# Side chains at the interface of a minibinder and a DUF59 protein

The target was a DUF59 domain-containing protein from Acidobacteriota.

Target sequence: MSIEEIRRALRDCFHPALKLNVEALGLIDDIAVTVDQDAPGAGIPGVPKKHIIHLRLYRPTEDETATAMMTELIRNRLYGFPETGTVEITLLDGWTPQRLTDEAREQLAAQLRPQQLVQIKAKG

Starting minibinder sequence: SLSPELVRQIIAKMRELRREFRRLVERLRRAERRGGRGAEREIARLEEQIREVKEQLVIIILAALSEQDAPEDEELRRLMAEIKEEMRAN

Co-folded model of the target and the binder:
Amino acid sequence: MSIEEIRRALRDCFHPALKLNVEALGLIDDIAVTVDQDAPGAGIPGVPKKHIIHLRLYRPTEDETATAMMTELIRNRLYGFPETGTVEITLLDGWTPQRLTDEAREQLAAQLRPQQLVQIKAKG
Amino acid sequence: SLSPELVRQIIAKMRELRREFRRLVERLRRAERRGGRGAEREIARLEEQIREVKEQLVIIILAALSEQDAPEDEELRRLMAEIKEEMRAN
């Protein structure tokens, strides 16, 4: 598996409160993949290699429950690759809205349209 | 960037959602003081409603910040900070 495949998979992982994917939010600090030398059968000819996926991700909010849900979704998605042995996630502080991608900014812009902000209910 | 008209609309919407948030939290605290098996279902409904309002508040705050990292309007900045603290505390 490649770093690009992992990054693409993370786009399927949405923050439960923010409703934007992990990559669009700018949460990814680093992705690294190493071969798991301690996996059962490591080094035996004909046995497929297992990998350790190392993720460094920013927390976008202080909501610990939402963060735990997000990391569980990520683990479940990445364990879907047959080459995944272990997923190690390091959570970082210091995220700011400046890290938002253009994709996230475009999706958020819809929330600022006048009809979304002013809910006018006609009085008959 | 945020026009003065848009800022006023964002502030109005934030105040609306803040009032609903406060109403739901007060109802939740009253239900928690009552207790009992009937209150458990009411508490669960209120917790879900509070989560939904929090999500709307977080999204509108983030949308405003995505247009202007440091909004120039003092009332908007103050309101955002107050709402963030209220959500954290409840």

All structures here were modeled, and every effect on binding was predicted from them rather than measured.

## The helix surfaces facing target A17, L18 and L112

Mutant 1, Q9->K + E67->V, had far weaker predicted binding than its parent, the starting design. In the parent, binder Q9 on helix 1 only grazed target P114 and L117, while binder E67 on helix 2 rested against target L112. One replacement added a positive charge, and the other exchanged a negative charge for a short, branched hydrocarbon. The mutant could not be placed reliably on the target, so no new contacts explained the loss, and neither replacement could be blamed alone. The parent was kept.

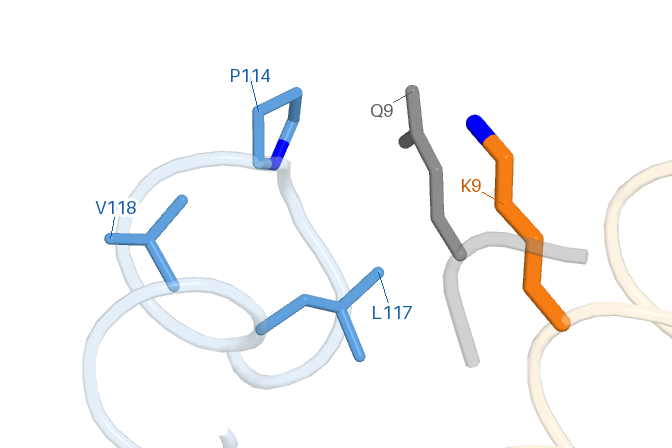
Binder Q9->K near target P114, L117 and V118, with the old side chain in gray, the new one in orange and target residues in blue. Dashes in these pictures mark polar contacts in a single prediction; the text follows the consensus of the predictions, so the two can differ.

In mutant 2, E55->V, predicted affinity decreased sharply. Binder E55, on helix 2, had lain against A17 in a target loop, and with valine there was no dependable model of the complex. Valine might seem a natural partner for alanine, but it is short, has no polar group and is less favorable in a helix than glutamate. The position may have needed a polar or more flexible side chain, and the glutamate stayed.

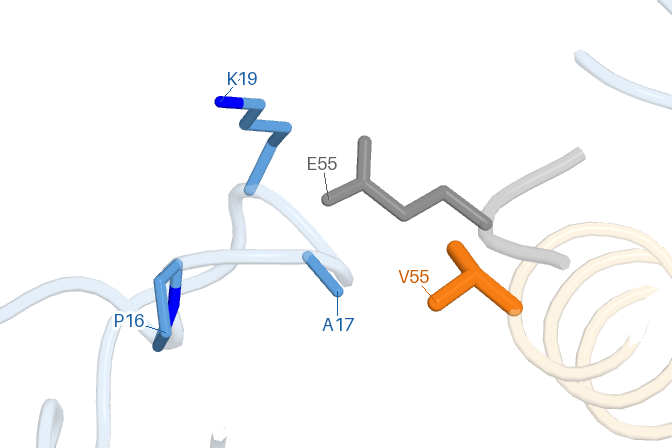
Binder E55->V beside target P16, A17 and K19.

Mutant 3, L6->R, also made predicted binding much weaker and was dropped. Binder L6, early in helix 1, had made a nonpolar contact with target L112. No bound arrangement could be trusted for the arginine variant. A plausible reading was that a long, charged side chain suited this hydrophobic patch poorly, because burying a charge without a partner costs it favorable interactions with water.

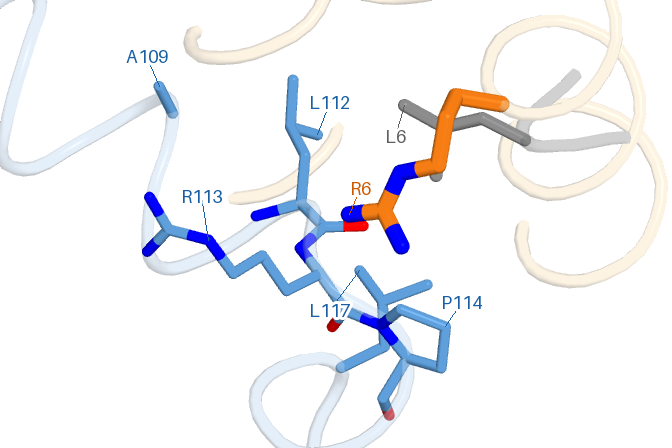
Binder L6->R with target A109, L112, R113, P114 and L117.

With mutant 4, A63->G + A64->V, predicted affinity increased greatly. Binder A63 had sat against target L108 and L112, whereas glycine only brushed those residues and target A109. Next door the change ran the other way: binder A64 had scarcely reached target L112, and the larger valine packed against it.

The contacts of helix 1 changed too. Binder L6 moved from target L112 to P114, and binder K13 gained hydrogen bonds to the backbone of target L117 and I120. Binder I10, along with I60 on helix 2, lost contact with target L117. Removing bulk at one position and adding it at the next may have let the target settle differently across the two helices, although the replacements were not tested separately. This mutant became the parent.

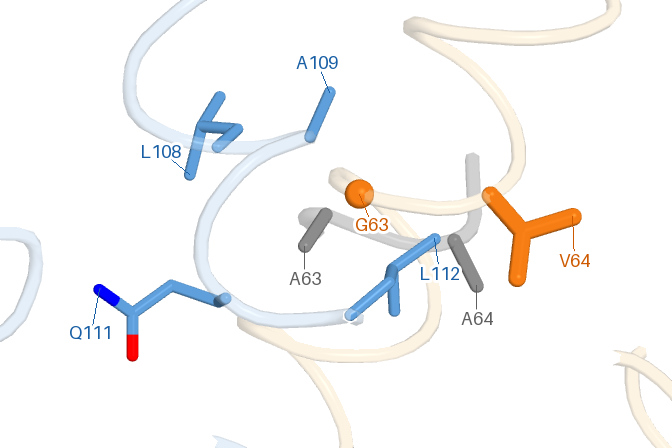
Binder A63->G + A64->V facing target L108, A109, Q111 and L112.

Mutant 5, I10->V + L62->A, was predicted to bind far more weakly than the new parent and was not kept. Binder I10 had touched target L112, and binder L62 had nestled among target L18, W95, P97 and L108. Both replacements shortened hydrophobic side chains, and no reliable complex remained. Alanine probably could not fill the space that leucine had occupied in this nonpolar cluster, but the methyl group lost at position 10 may also have mattered.

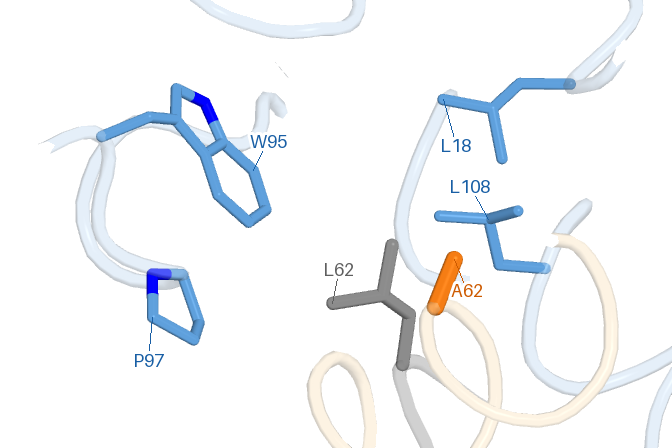
Binder L62->A among target L18, W95, P97 and L108.

## Polar contacts around target D63 and Q98

Predicted binding was stronger in mutant 6, E55->N. In the parent, binder E55 touched target A17 but also held its negative charge close to that of target D63. Asparagine preserved the contact with A17 and formed a hydrogen bond to D63. A neutral amide can donate a hydrogen bond to a carboxylate, so the gain likely came from turning a repulsion into an attraction. Valine had also removed the charge, in an earlier parent, but could offer no such bond. N55 was carried forward.

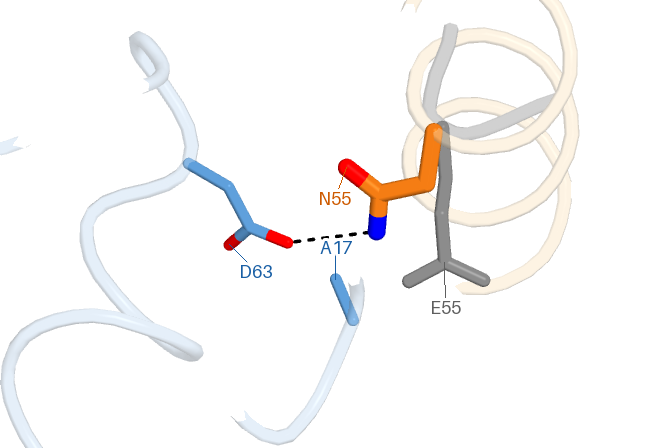
Binder E55->N next to target A17 and D63.

Mutant 7, A39->S + D69->E, left predicted affinity about the same. Binder position 39 had no lasting contact with the target as either alanine or serine. Binder D69, in the loop after helix 2, had formed a salt bridge with target R105, while the longer glutamate only skimmed target Q98. That salt bridge therefore seemed to contribute little, as is common for ion pairs that compete with water. The parent was retained.

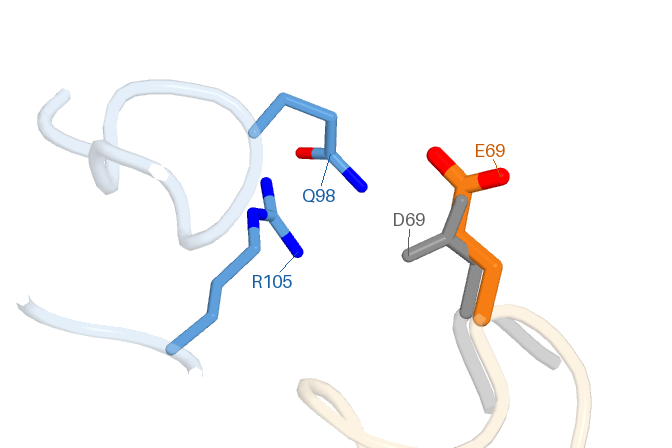
Binder D69->E with target Q98 and R105.

For mutant 8, Q49->R + R51->E, predicted binding was essentially unchanged. Binder Q49 had made no stable contact, and arginine just reached target A122, K123 and G124. Binder R51 had leaned on target D63 and T65; glutamate still touched D63 but brought a like charge close to it. Binder L62 also lost its contact with target L18. These changes looked unfavorable on balance and did not explain the neutral result. Neither replacement was adopted.

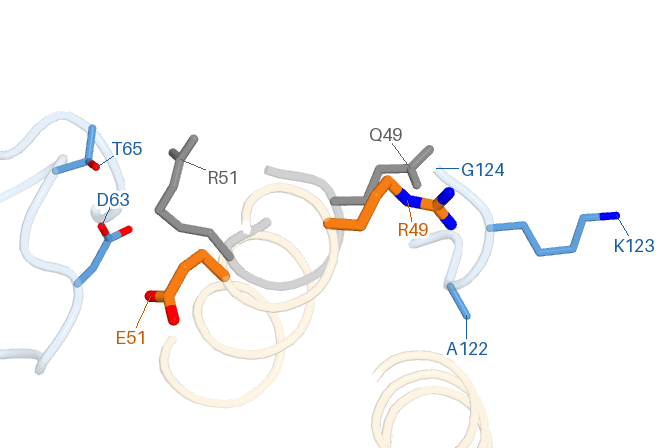
Binder Q49->R + R51->E with target D63, T65, A122, K123 and G124.

## Helix 1 along the target's C-terminal segment

Mutant 9, E16->R, made no appreciable difference to predicted affinity. Binder E16 had lain against target A122 and hydrogen-bonded to its backbone, whereas arginine found no steady partner. Binder L6 and Q9 also lost target P114, and binder K13 lost its bond to the backbone of target I120. A new salt bridge between binder E67 and target R113 may have offset some of this, or the lost contacts may have been worth little. The parent stayed.

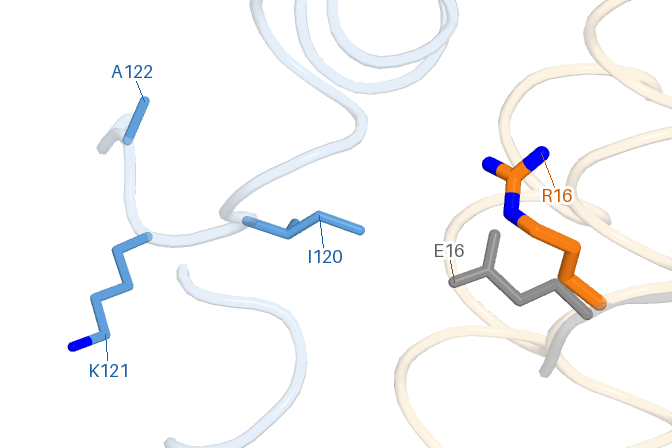
Binder E16->R alongside target I120, K121 and A122.

Predicted binding also held level in mutant 10, R23->Q, which was not carried forward. Binder R23 had donated a hydrogen bond to the backbone of target K123, and the shorter glutamine made no persistent contact. Chain ends are often mobile, which could explain why a bond so near the target's C terminus was dispensable.

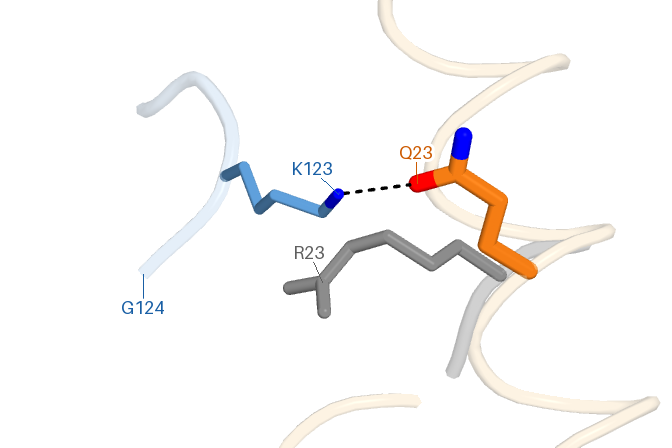
Binder R23->Q near target K123 and G124.

Mutant 11, E16->D, had about the same predicted affinity as the parent and did not replace it. Aspartate kept the negative charge but, being one methylene shorter, lost both the packing and the backbone hydrogen bond at target A122. Binder L17 also lost contact with target I120. Together with the arginine variant, this suggested that neither the charge nor the reach of binder position 16 was critical.

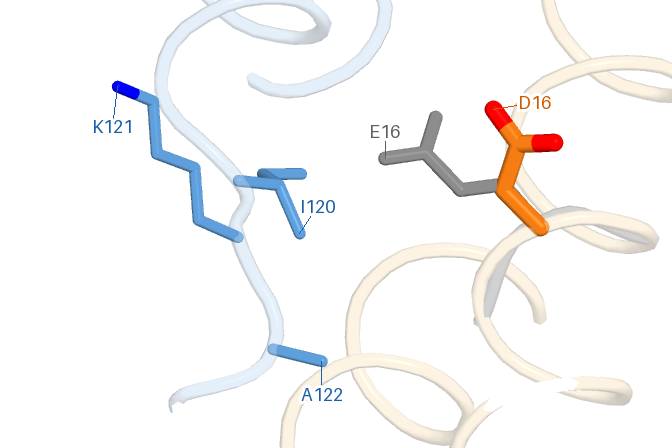
Binder E16->D alongside target I120, K121 and A122.

In mutant 12, K13->V + G63->L, predicted affinity decreased steeply. Binder K13 had packed against target L117 and I120 and hydrogen-bonded to the backbone of both. Valine, whose side chain cannot form such bonds, touched target Q116 instead. Binder G63 had made only glancing contact with target L108, A109 and L112, while leucine pressed against target R105 and A109.

The binder shifted on the target. Its L6 and Q9 left target P114, and its I10 left target L112. New salt bridges from binder E20 and E52 to target R113, and a hydrogen bond from binder Q56 to the backbone of target Q111, did not compensate. Losing the lysine, crowding position 63, or both could have displaced the helices. The parent was kept.

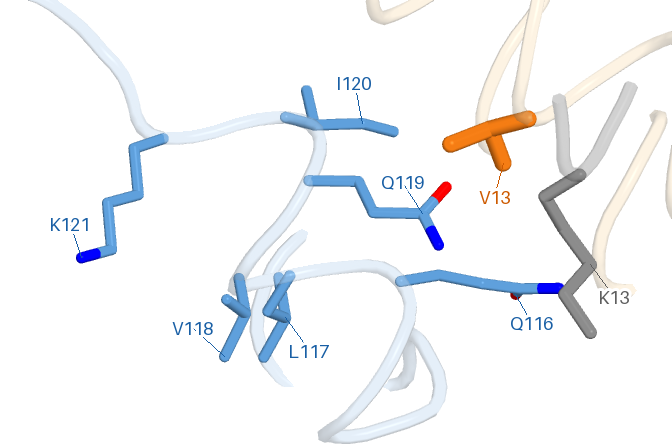
Binder K13->V beside the target segment from Q116 to K121.

## The end of helix 2 and the edges of the interface

Mutant 13, E67->V + A70->P, gave stronger predicted binding and became the parent. Binder position 67 touched target A109 both before and after, and position 70 had no steady contact in either form. Between them, binder D69 traded its salt bridge with target R105 for a hydrogen bond to target Q98.

Valine may have matched the nonpolar A109 better than glutamate did, and proline may have stiffened the binder's loop, but their effects could not be separated. E67->V had also been part of mutant 1, so that loss probably depended on the accompanying Q9->K or on the different surrounding sequence.

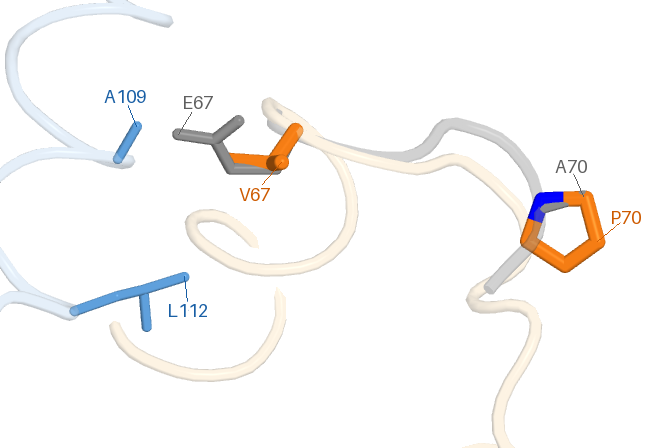
Binder E67->V + A70->P with target A109 and L112.

Predicted affinity decreased with mutant 14, L2->R + D69->I, which was set aside. Binder position 2 was only in faint contact with target L112, as leucine or as arginine. At binder position 69, isoleucine lay against target Q98 but could not reproduce the hydrogen bond made by aspartate. Losing that polar partner was a reasonable explanation, though an effect of the added charge at position 2 could not be excluded.

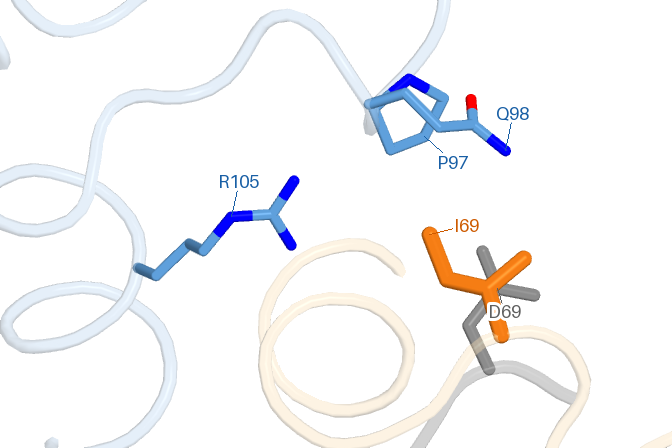
Binder D69->I near target P97, Q98 and R105.

Mutant 15, Q9->M + S66->W, showed much weaker predicted binding and was discarded. Binder Q9 had rested on target P114, and binder S66 on target R105. The mutant gave no trustworthy bound structure. Tryptophan may have been too large for a place where serine already met the target helix. However, both mutants that replaced Q9 fared badly, each with a second replacement, so a role for the glutamine remained possible.

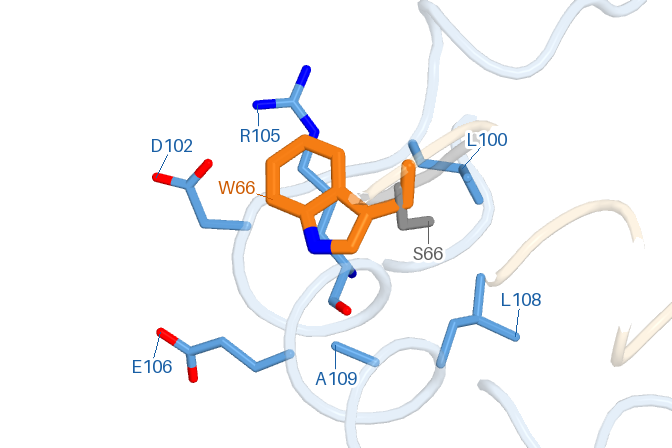
Binder S66->W with target L100, D102, R105, E106, L108 and A109.

With mutant 16, E20->D, predicted binding stayed about where it was. Both acidic side chains touched target A122, and binder Q49 picked up a contact with target K123. The shorter side chain apparently sufficed at this edge of the interface, but it offered no clear advantage and the parent was retained.

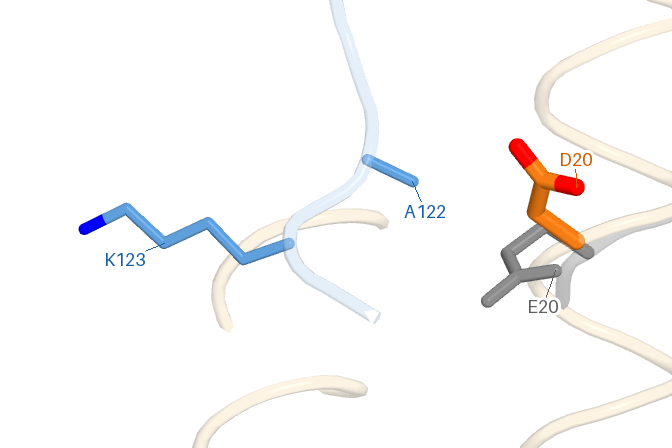
Binder E20->D next to target A122 and K123.

## The interface as a whole

The best design was mutant 13, whose predicted binding was far stronger than that of the starting design and whose interface was modeled with confidence. It carried E55->N + A63->G + A64->V + E67->V + A70->P.

Final minibinder sequence: SLSPELVRQIIAKMRELRREFRRLVERLRRAERRGGRGAEREIARLEEQIREVKNQLVIIILGVLSVQDPPEDEELRRLMAEIKEEMRAN

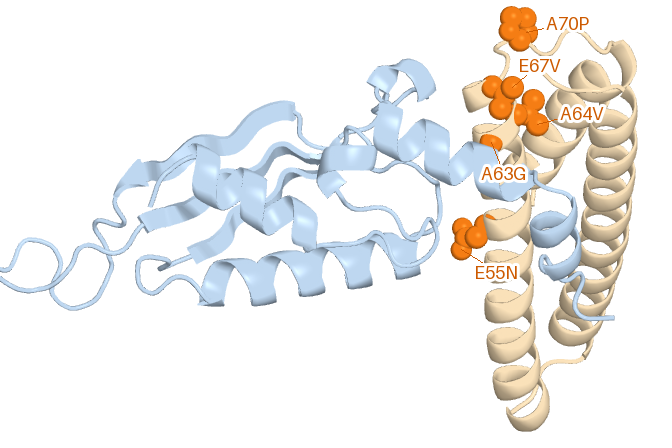
The whole final complex, with the target in pale blue, the binder in pale orange and side chains that differ from the start as orange spheres.

The predictions favored a hydrophobic center with closely matched side-chain sizes. Binder L62 sat among target L18, W95, P97 and L108, binder I10 and V64 met target L112, and binder L6 and V67 met target P114 and A109, respectively. Glycine at binder position 63 was favored together with valine at 64, as was valine at 67 together with proline at 70. A small serine remained at binder position 66, against target R105.

Around that center, the predictions favored polar side chains with specific partners: a neutral amide at binder position 55 for target D63, a lysine at 13 for the backbone of target L117 and I120, and an acidic residue at 69 near target Q98. The evidence for positions 13 and 69, like that for 10, 62, 63 and 66, came from paired replacements. Binder positions 16, 20, 23, 39, 49 and 51 tolerated the replacements tried.

The clearest changes to avoid, judged by predicted affinity, were arginine at binder position 6 and valine at 55. The paired replacements also argued against shortening binder I10 and L62, giving up K13 or Q9, placing bulky side chains at 63 or 66, and making 69 hydrophobic alongside an arginine at 2.